A proline set within a helix is the most distinctive feature of this site. With no backbone NH to donate, it interrupts the helix's hydrogen bonding, and its ring offers a small nonpolar surface among charged neighbors. The target is a MarR family winged helix-turn-helix transcriptional regulator from an unclassified Methanoregula, possibly just one domain of it, and the binder is a helical minibinder of 68 residues.

Target: MSDTHGSCLPCLPLGATISIISRTHVVLINERLRPFGLSAGQFPVLISLIKKQDVMQDTLARHLHIDKGAVARTVTKLVTAGYVRRITDPANRRTVRLFLTQKGEAIAPAILRIDREWEETACSCLPPADREKFCSLTGAVAKACLATLETLEAD

Starting binder: SVLARMTGEQKKRLQELYEELKKYVKDPERRIELMEAFYETAIEAKMSPEEAVENFAELVEILRKRAQ

A model of the two together, with the target as the first chain:
């Protein structure tokens, strides 16, 4: 039996609520990405490259707060799928720069639409001002979580 | 195959968008490559004609923003 109110989960810890959001995001994004041969794990990297070309792979990892190895593996999958290309900087062979292929450019509108539609659906219960505040507050909490994790790894 | 299912109005809209694209992608060979990728994407993603035209319009908008 489902709770038709859906807007409040007062009996759940915050962590469980965040987990529901994250799990449902992954499922819904995977479904929307299937026609492109992509999965939710590739989504943040691809969105970042759609917004900004000629990005160093390490800079992308730092921007997304994702492990460098994980970003490298994700980029490899995007290269194999034909959406992204790597170019080694002739002046510095340790520097890897990332670009969309024409195939990557062609899907960019669909990828951005998938992101917008998910956000609109997920936040449809919130007035626009509360939606902006929700984004700000969740960003602040995510930043704090990252800082806590860095402290743990230092120990 | 998505192109074959477009109405005359949809094809006309696509042509108008292609003319706008020329403002942002000056190299004819790059435009040809992009159009081939666009059609291939629409087919692989099984887009309706309506979705394909909307998708192309958004592609032109992305490229316009980058040119700024």
């Amino acid at each position: 039996m489902s709770d038709t109110h859906g807007s409040c989960l007062p009996c759940l810890p915050l962590g469980a609520t965040i987990s529901i959001i994250s799990r449902t995001h992954v499922v819904l994004i995977n479904e929307r990405l299937r026609p492109f041969g992509l999965s939710a794990g590739q989504f943040p990297v691809l969105i970042s490259l759609i917004k900004k070309q000629d990005v160093m792979q390490d800079t992308l990892a730092r921007h997304l707060h994702i492990d460098k190895g994980a970003v490298a593996r994700t980029v490899t999958k995007l290269v194999t799928a034909g959406y992204v290309r790597r170019i080694t900087d002739p002046a510095n062979r340790r520097t890897v720069r990332l670009f969309l292929t024409q195939k990557g450019e062609a899907i960019a509108p669909a990828i951005l639409r998938i992101d917008r539609e998910w956000e609109e659906t997920a936040c449809s219960c919130l007035p626009p001002a509360d939606r902006e505040k929700f984004c700000s507050l969740t960003g602040a909490v995510a930043k704090a979580c990252l800082a806590t994790l860095e402290t743990l790894e230092a120990d | 195959s998505v192109l074959a299912r477009m109405t005359g109005e949809q094809k006309k809209r696509l042509q108008e968008l292609y003319e706008e694209l020329k403002k942002y992608v000056k190299d004819p060979e790059r435009r040809i490559e992009l159009m081939e990728a666009f059609y291939e994407t629409a087919i692989e993603a099984k887009m309706s004609p309506e979705e394909a035209v909307e998708n192309f319009a958004e592609l032109v908008e992305i490229l316009r923003k980058r040119a700024q």

All structures and binding effects described here are computed, not measured.

That proline is the target's Pro109, and the starting binder gathers Asn55, Glu58, Leu59 and Ile62 around it from its third helix. Its second helix lies against the target's Gln102, Ile107 and Phe36. Each variant makes one mutation in the current lead, initially the starting design, and is compared with it.

We begin with Leu59Phe, at a binder leucine that rests on the target's Pro109. With this mutation, the binder is predicted to bind about as strongly. The ring keeps Pro109 and reaches Glu105, while the binder's Phe38 settles against Glu105 and Ala106. Leucine apparently covers the proline well enough already, and it stays.

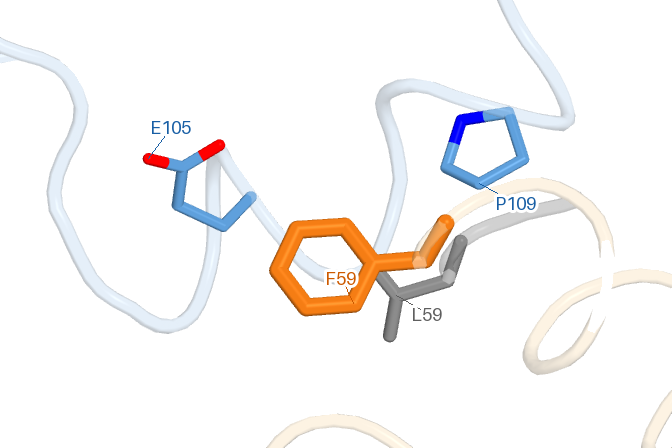
Leu59Phe beside the target's Glu105 and Pro109, with the old side chain in gray, the new one in orange and target residues in blue. Each close-up shows one of several predicted models, with close polar atoms joined by dashes; the discussion ignores those that don't recur across predictions.

Arg66Tyr replaces a binder arginine that hydrogen-bonds to the target's Ile50 backbone, lies against Gln53 and forms a salt bridge with Glu105. Bearing this substitution, the binder has roughly unchanged predicted affinity. Tyrosine preserves the Ile50 and Gln53 contacts but gives up the salt bridge, suggesting that the charge is replaceable. The lead keeps arginine.

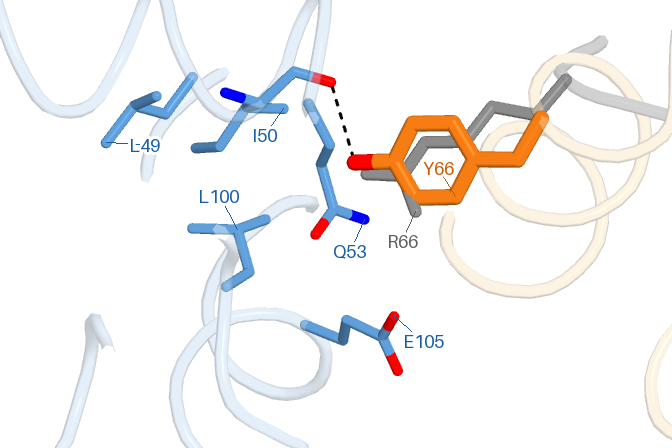
Arg66Tyr with the target's Ile50, Gln53 and Glu105.

Asn55Asp changes a binder residue that touches the target's Pro109 and hydrogen-bonds to the Ala110 backbone. The mutation is predicted to be favorable for binding. Aspartate holds on to Pro109 and trades the hydrogen bond for a salt bridge with Arg113, which the binder's Glu58 relinquishes. The binder's Leu34 also meets Glu105, and its Ile62 meets Ile50. An acid probably suits this arginine-rich end of the site, and the variant becomes the current lead.

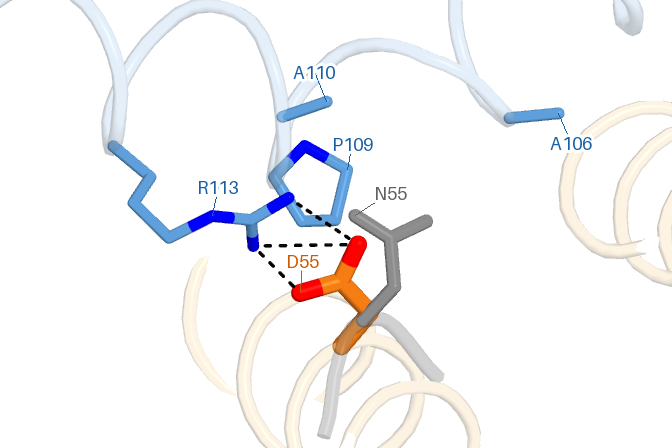
Asn55Asp with the target's Pro109, Ala110 and Arg113.

Glu33Lys reverses the charge of a binder residue that only grazes the target's Gln102. The change is neutral for modelled binding. Lysine is just as loosely engaged, so charge seems to matter little at this edge, and the mutation is set aside.

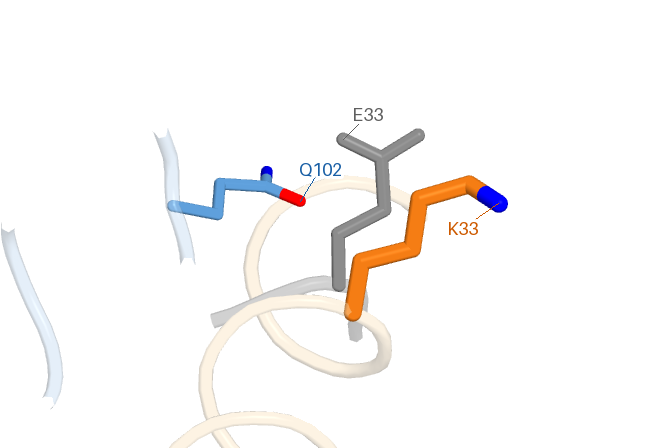
Glu33Lys near the target's Gln102.

Glu33Leu puts a nonpolar side chain at the same lightly touching position. Following this mutation, the binder is expected to bind much as before. Leucine does lean on the target's Gln102, but the backbone hydrogen bond between that residue and the binder's Arg30 disappears. The position looks tolerant, and glutamate remains.

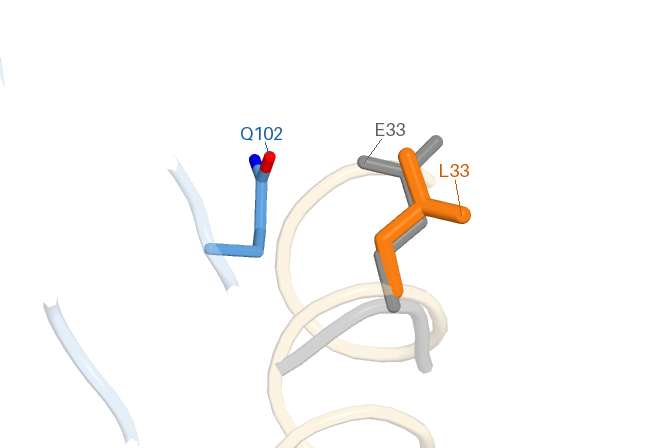
Glu33Leu near the target's Gln102.

Phe38Ser removes a binder ring that makes only glancing contact with the target's Ala106. Edited this way, the binder is predicted to bind less strongly. The variant has no reliable bound structure, so there are no new contacts to interpret. The ring may support the binder's own helical packing, and it is retained.

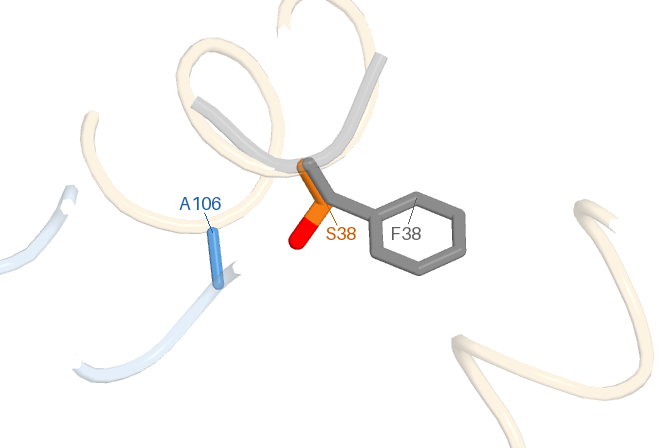
Phe38Ser near the target's Ala106.

Thr41Phe enlarges a binder residue that sits against the target's Ile107. Carrying this substitution, the binder is predicted to bind far more strongly. The ring keeps Ile107 and extends to Phe36, Ala106 and Ala110. These form a nonpolar patch that a small, partly polar threonine probably leaves underfilled. This variant takes over as the current lead.

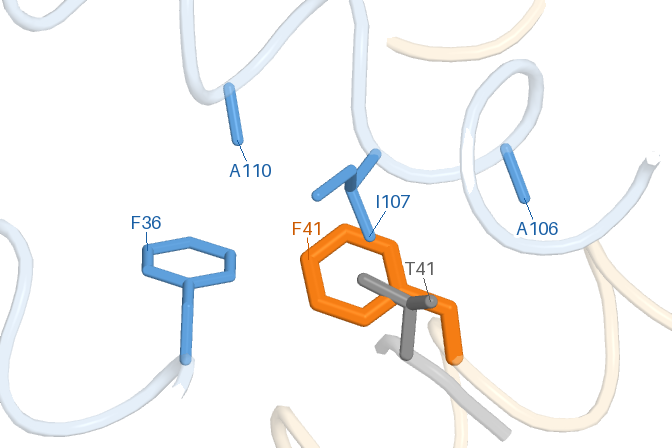
Thr41Phe among the target's Phe36, Ala106, Ile107 and Ala110.

Glu58Leu alters a binder glutamate that contacts the target's Pro109 and pairs with Arg116. The mutation is unfavorable for predicted binding. Leucine still touches the proline but cannot form a salt bridge, which is the likely cost. Glutamate stays.

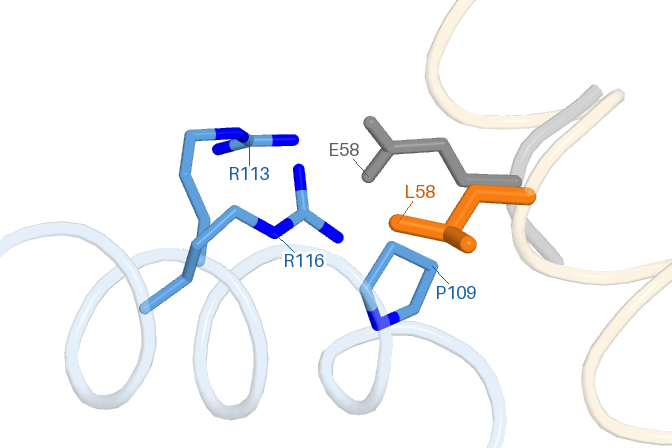
Glu58Leu with the target's Pro109, Arg113 and Arg116.

Leu34Lys introduces a positive charge where the binder's leucine lies against the target's Glu105. The change badly hurts predicted binding. No dependable pose emerges, although lysine beside glutamate might sound attractive. Leucine may be covering the nonpolar stem of Glu105, in a spot too enclosed for a charged group. The lead is unchanged.

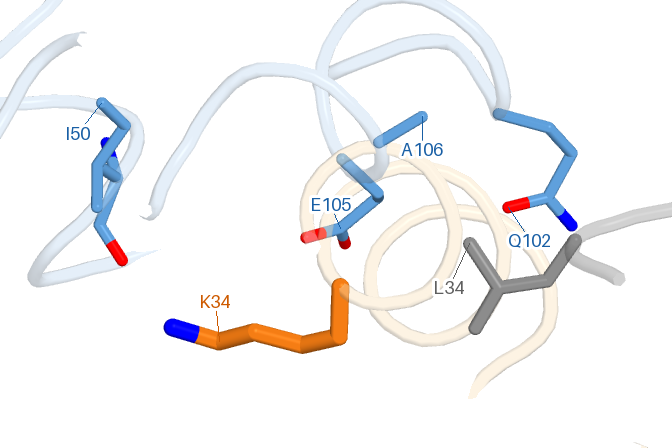
Leu34Lys, laid onto the earlier design's pose, with the target's Ile50, Gln102, Glu105 and Ala106.

Arg66Gln shortens the binder arginine that spans the target's Ile50 backbone, Gln53 and Glu105. After this mutation, the binder is expected to bind more weakly. Glutamine hydrogen-bonds to Ile50 and Gln53, but the salt bridge and the packing against Gln53 are gone, as is the contact between the binder's Ile62 and Ile50. Tyrosine also lacked the charge and was tolerated in an earlier background, so lost bulk may be the better explanation. Arginine is kept.

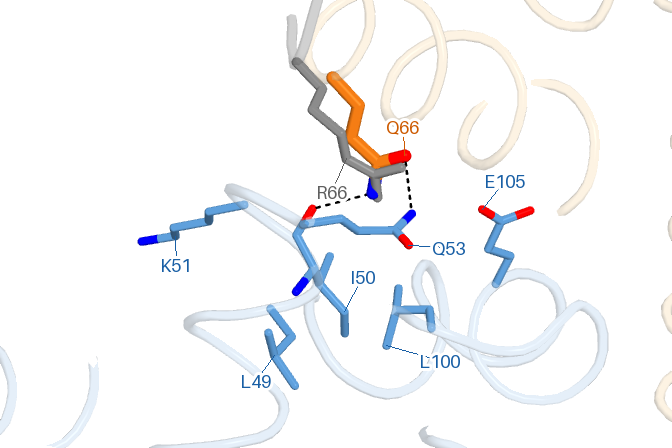
Arg66Gln with the target's Ile50, Gln53 and Glu105.

Leu34Met exchanges the binder leucine resting on the target's Glu105 for another nonpolar residue. With this mutation, the binder is predicted to bind far less strongly. Methionine touches both Gln102 and Glu105, so the contacts do not explain the drop. Leucine's branched, less flexible shape may be what fits, and it remains in the lead.

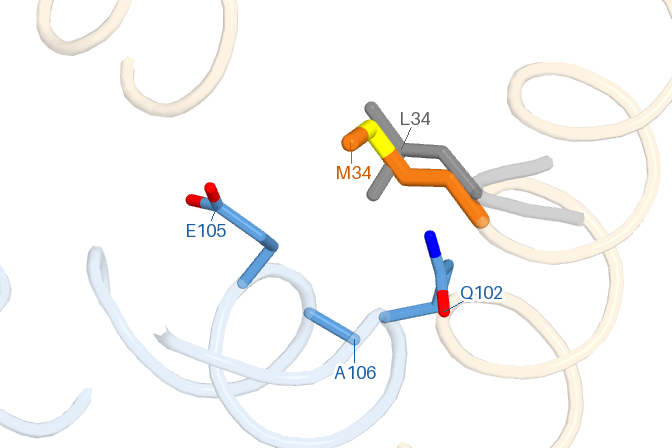
Leu34Met with the target's Gln102, Glu105 and Ala106.

Arg30Leu changes a binder residue linked to the target's Gln102 by a backbone hydrogen bond. Bearing leucine here, the binder shows about the same computed affinity. The bond survives, as one might expect if it does not rely on this side chain. The mutation is not carried forward.

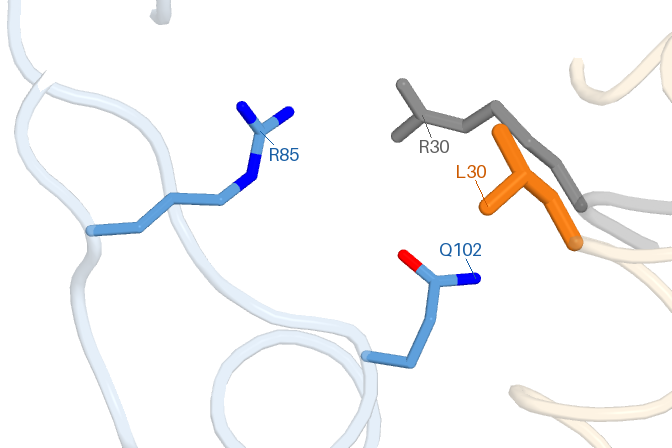
Arg30Leu near the target's Arg85 and Gln102.

Leu34Ser puts a small polar residue in place of the binder leucine that covers the target's Glu105. It is predicted to be highly unfavorable for binding. Serine loses Glu105 and merely brushes Gln102. Together with lysine and methionine, this suggests that the position needs both leucine's nonpolar bulk and its shape. The current lead stands.

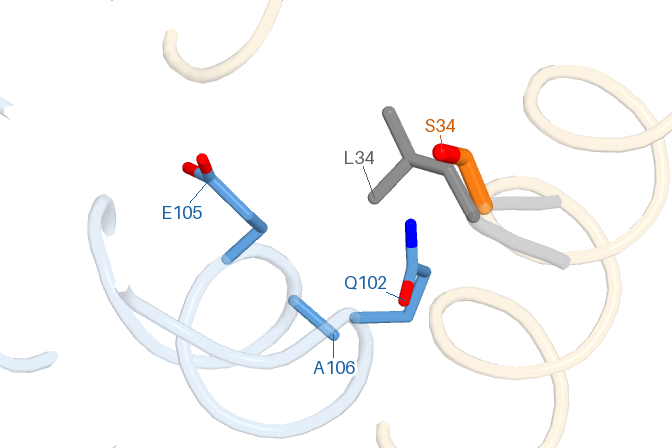
Leu34Ser with the target's Gln102, Glu105 and Ala106.

Phe41Ile replaces the binder ring lying across the target's Phe36, Ala106, Ile107 and Ala110. The change hurts modelled binding. Isoleucine keeps most of the patch and adds Lys103, but it misses Ala110, and the binder's grip on Gln102, Ile50 and Gln53 loosens. A broad, flat ring seems to fill the space better than branched isoleucine or threonine, so phenylalanine stays.

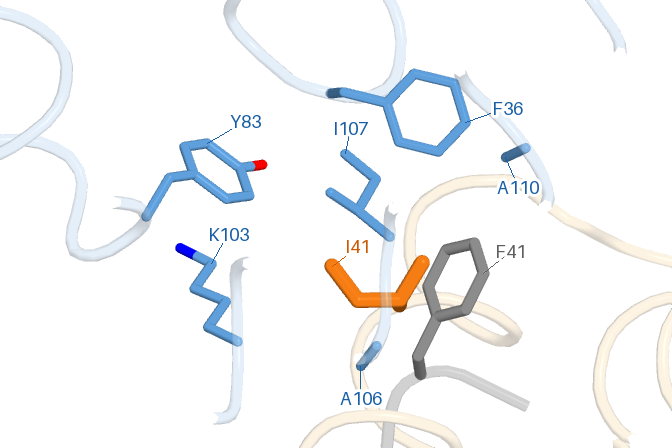
Phe41Ile with the target's Phe36, Lys103, Ala106, Ile107 and Ala110.

Asp55Tyr swaps out the binder aspartate that touches the target's Pro109 and pairs with Arg113. Following this mutation, the binder is predicted to bind more strongly. Tyrosine lies against Pro109 and Ala110 and hydrogen-bonds to the backbone of Ala106 and Ala110. Aspartate improved on asparagine, but combining a ring with backbone hydrogen bonds appears to be worth more than its salt bridge. This variant is now the current lead.

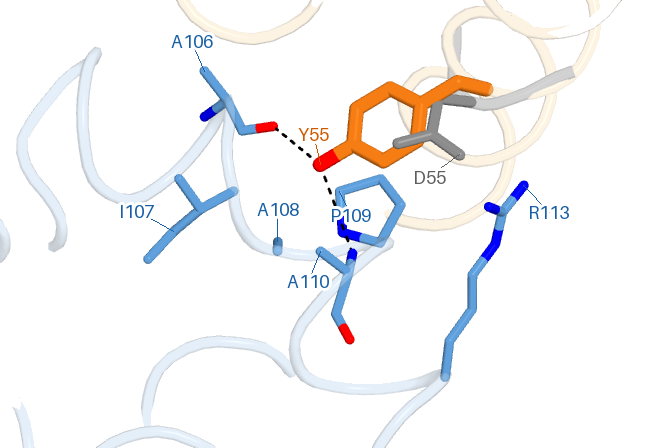
Asp55Tyr with the target's Ala106, Pro109, Ala110 and Arg113.

Phe38His puts a smaller, more polar ring where the binder's phenylalanine skims the target's Ala106. So edited, the binder is expected to bind less strongly. Histidine skims Ala106 too, and the binder's Tyr55 even gains contacts, so the interface offers no clear explanation. As with serine, the loss may lie in the binder's nonpolar packing. Phenylalanine is retained.

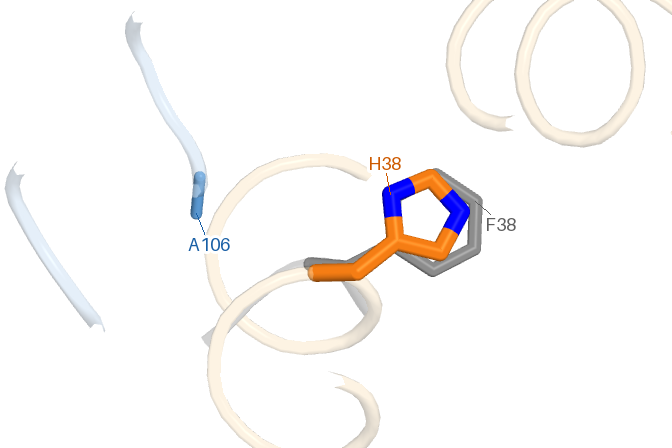
Phe38His near the target's Ala106.

Leu21Ala trims a residue in the binder's first helix that has no lasting contact with the target. With this substitution, the binder's predicted affinity is essentially unchanged. Alanine also stays clear of the target, which probably explains the indifference despite small contact shifts elsewhere. The lead keeps leucine.

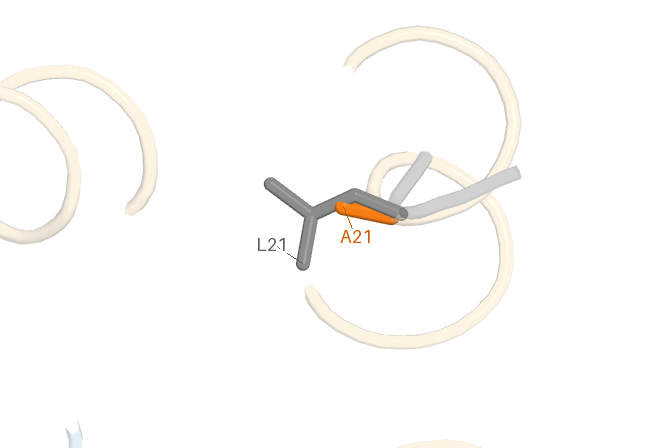
Leu21Ala, with no target residue close enough to be drawn.

The best design overall carries Thr41Phe/Asn55Tyr, with position 55 having passed through aspartate. It is predicted to bind far more strongly than the starting binder, and its modelled interface is a confident one.

Final binder: SVLARMTGEQKKRLQELYEELKKYVKDPERRIELMEAFYEFAIEAKMSPEEAVEYFAELVEILRKRAQ

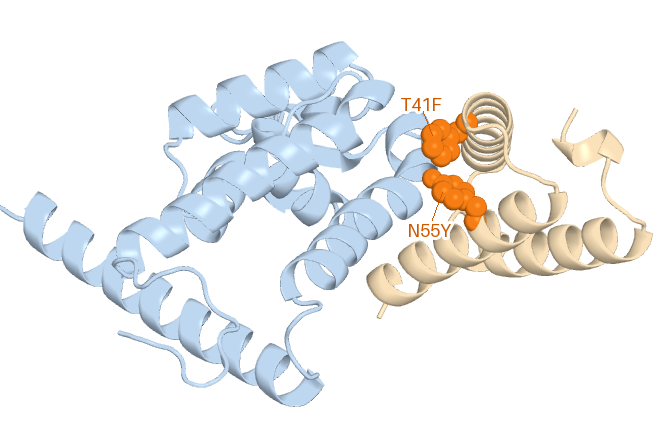
The whole final complex, with the target in pale blue, the binder in pale orange and the side chains that differ from the start as orange spheres.

For this target, the predictions favor aromatic rings against the helix that carries Pro109. Phenylalanine at binder position 41 covers the nonpolar patch of Phe36, Ile107 and Ala110, while tyrosine at 55 lies on Pro109 and Ala110 and hydrogen-bonds to the target's backbone. The binder's Leu59 and Ile62 complete the packing around the proline, though phenylalanine also serves at 59 and position 62 is untested.

They also favor leucine specifically at binder position 34, against the target's Glu105 and Ala106, and phenylalanine at 38 despite its slight direct contact. Position 58 wants an acid within reach of the target's Arg113 or Arg116, and position 66 wants a large side chain, such as arginine or tyrosine, that can hydrogen-bond to the Ile50 backbone while resting on Gln53.

Binder positions 21, 30 and 33 tolerate the changes tried without any predicted gain. The choices to avoid are lysine, methionine or serine at 34, smaller polar residues at 38, branched residues in place of the ring at 41, removing the charge at 58, and shortening 66 to glutamine.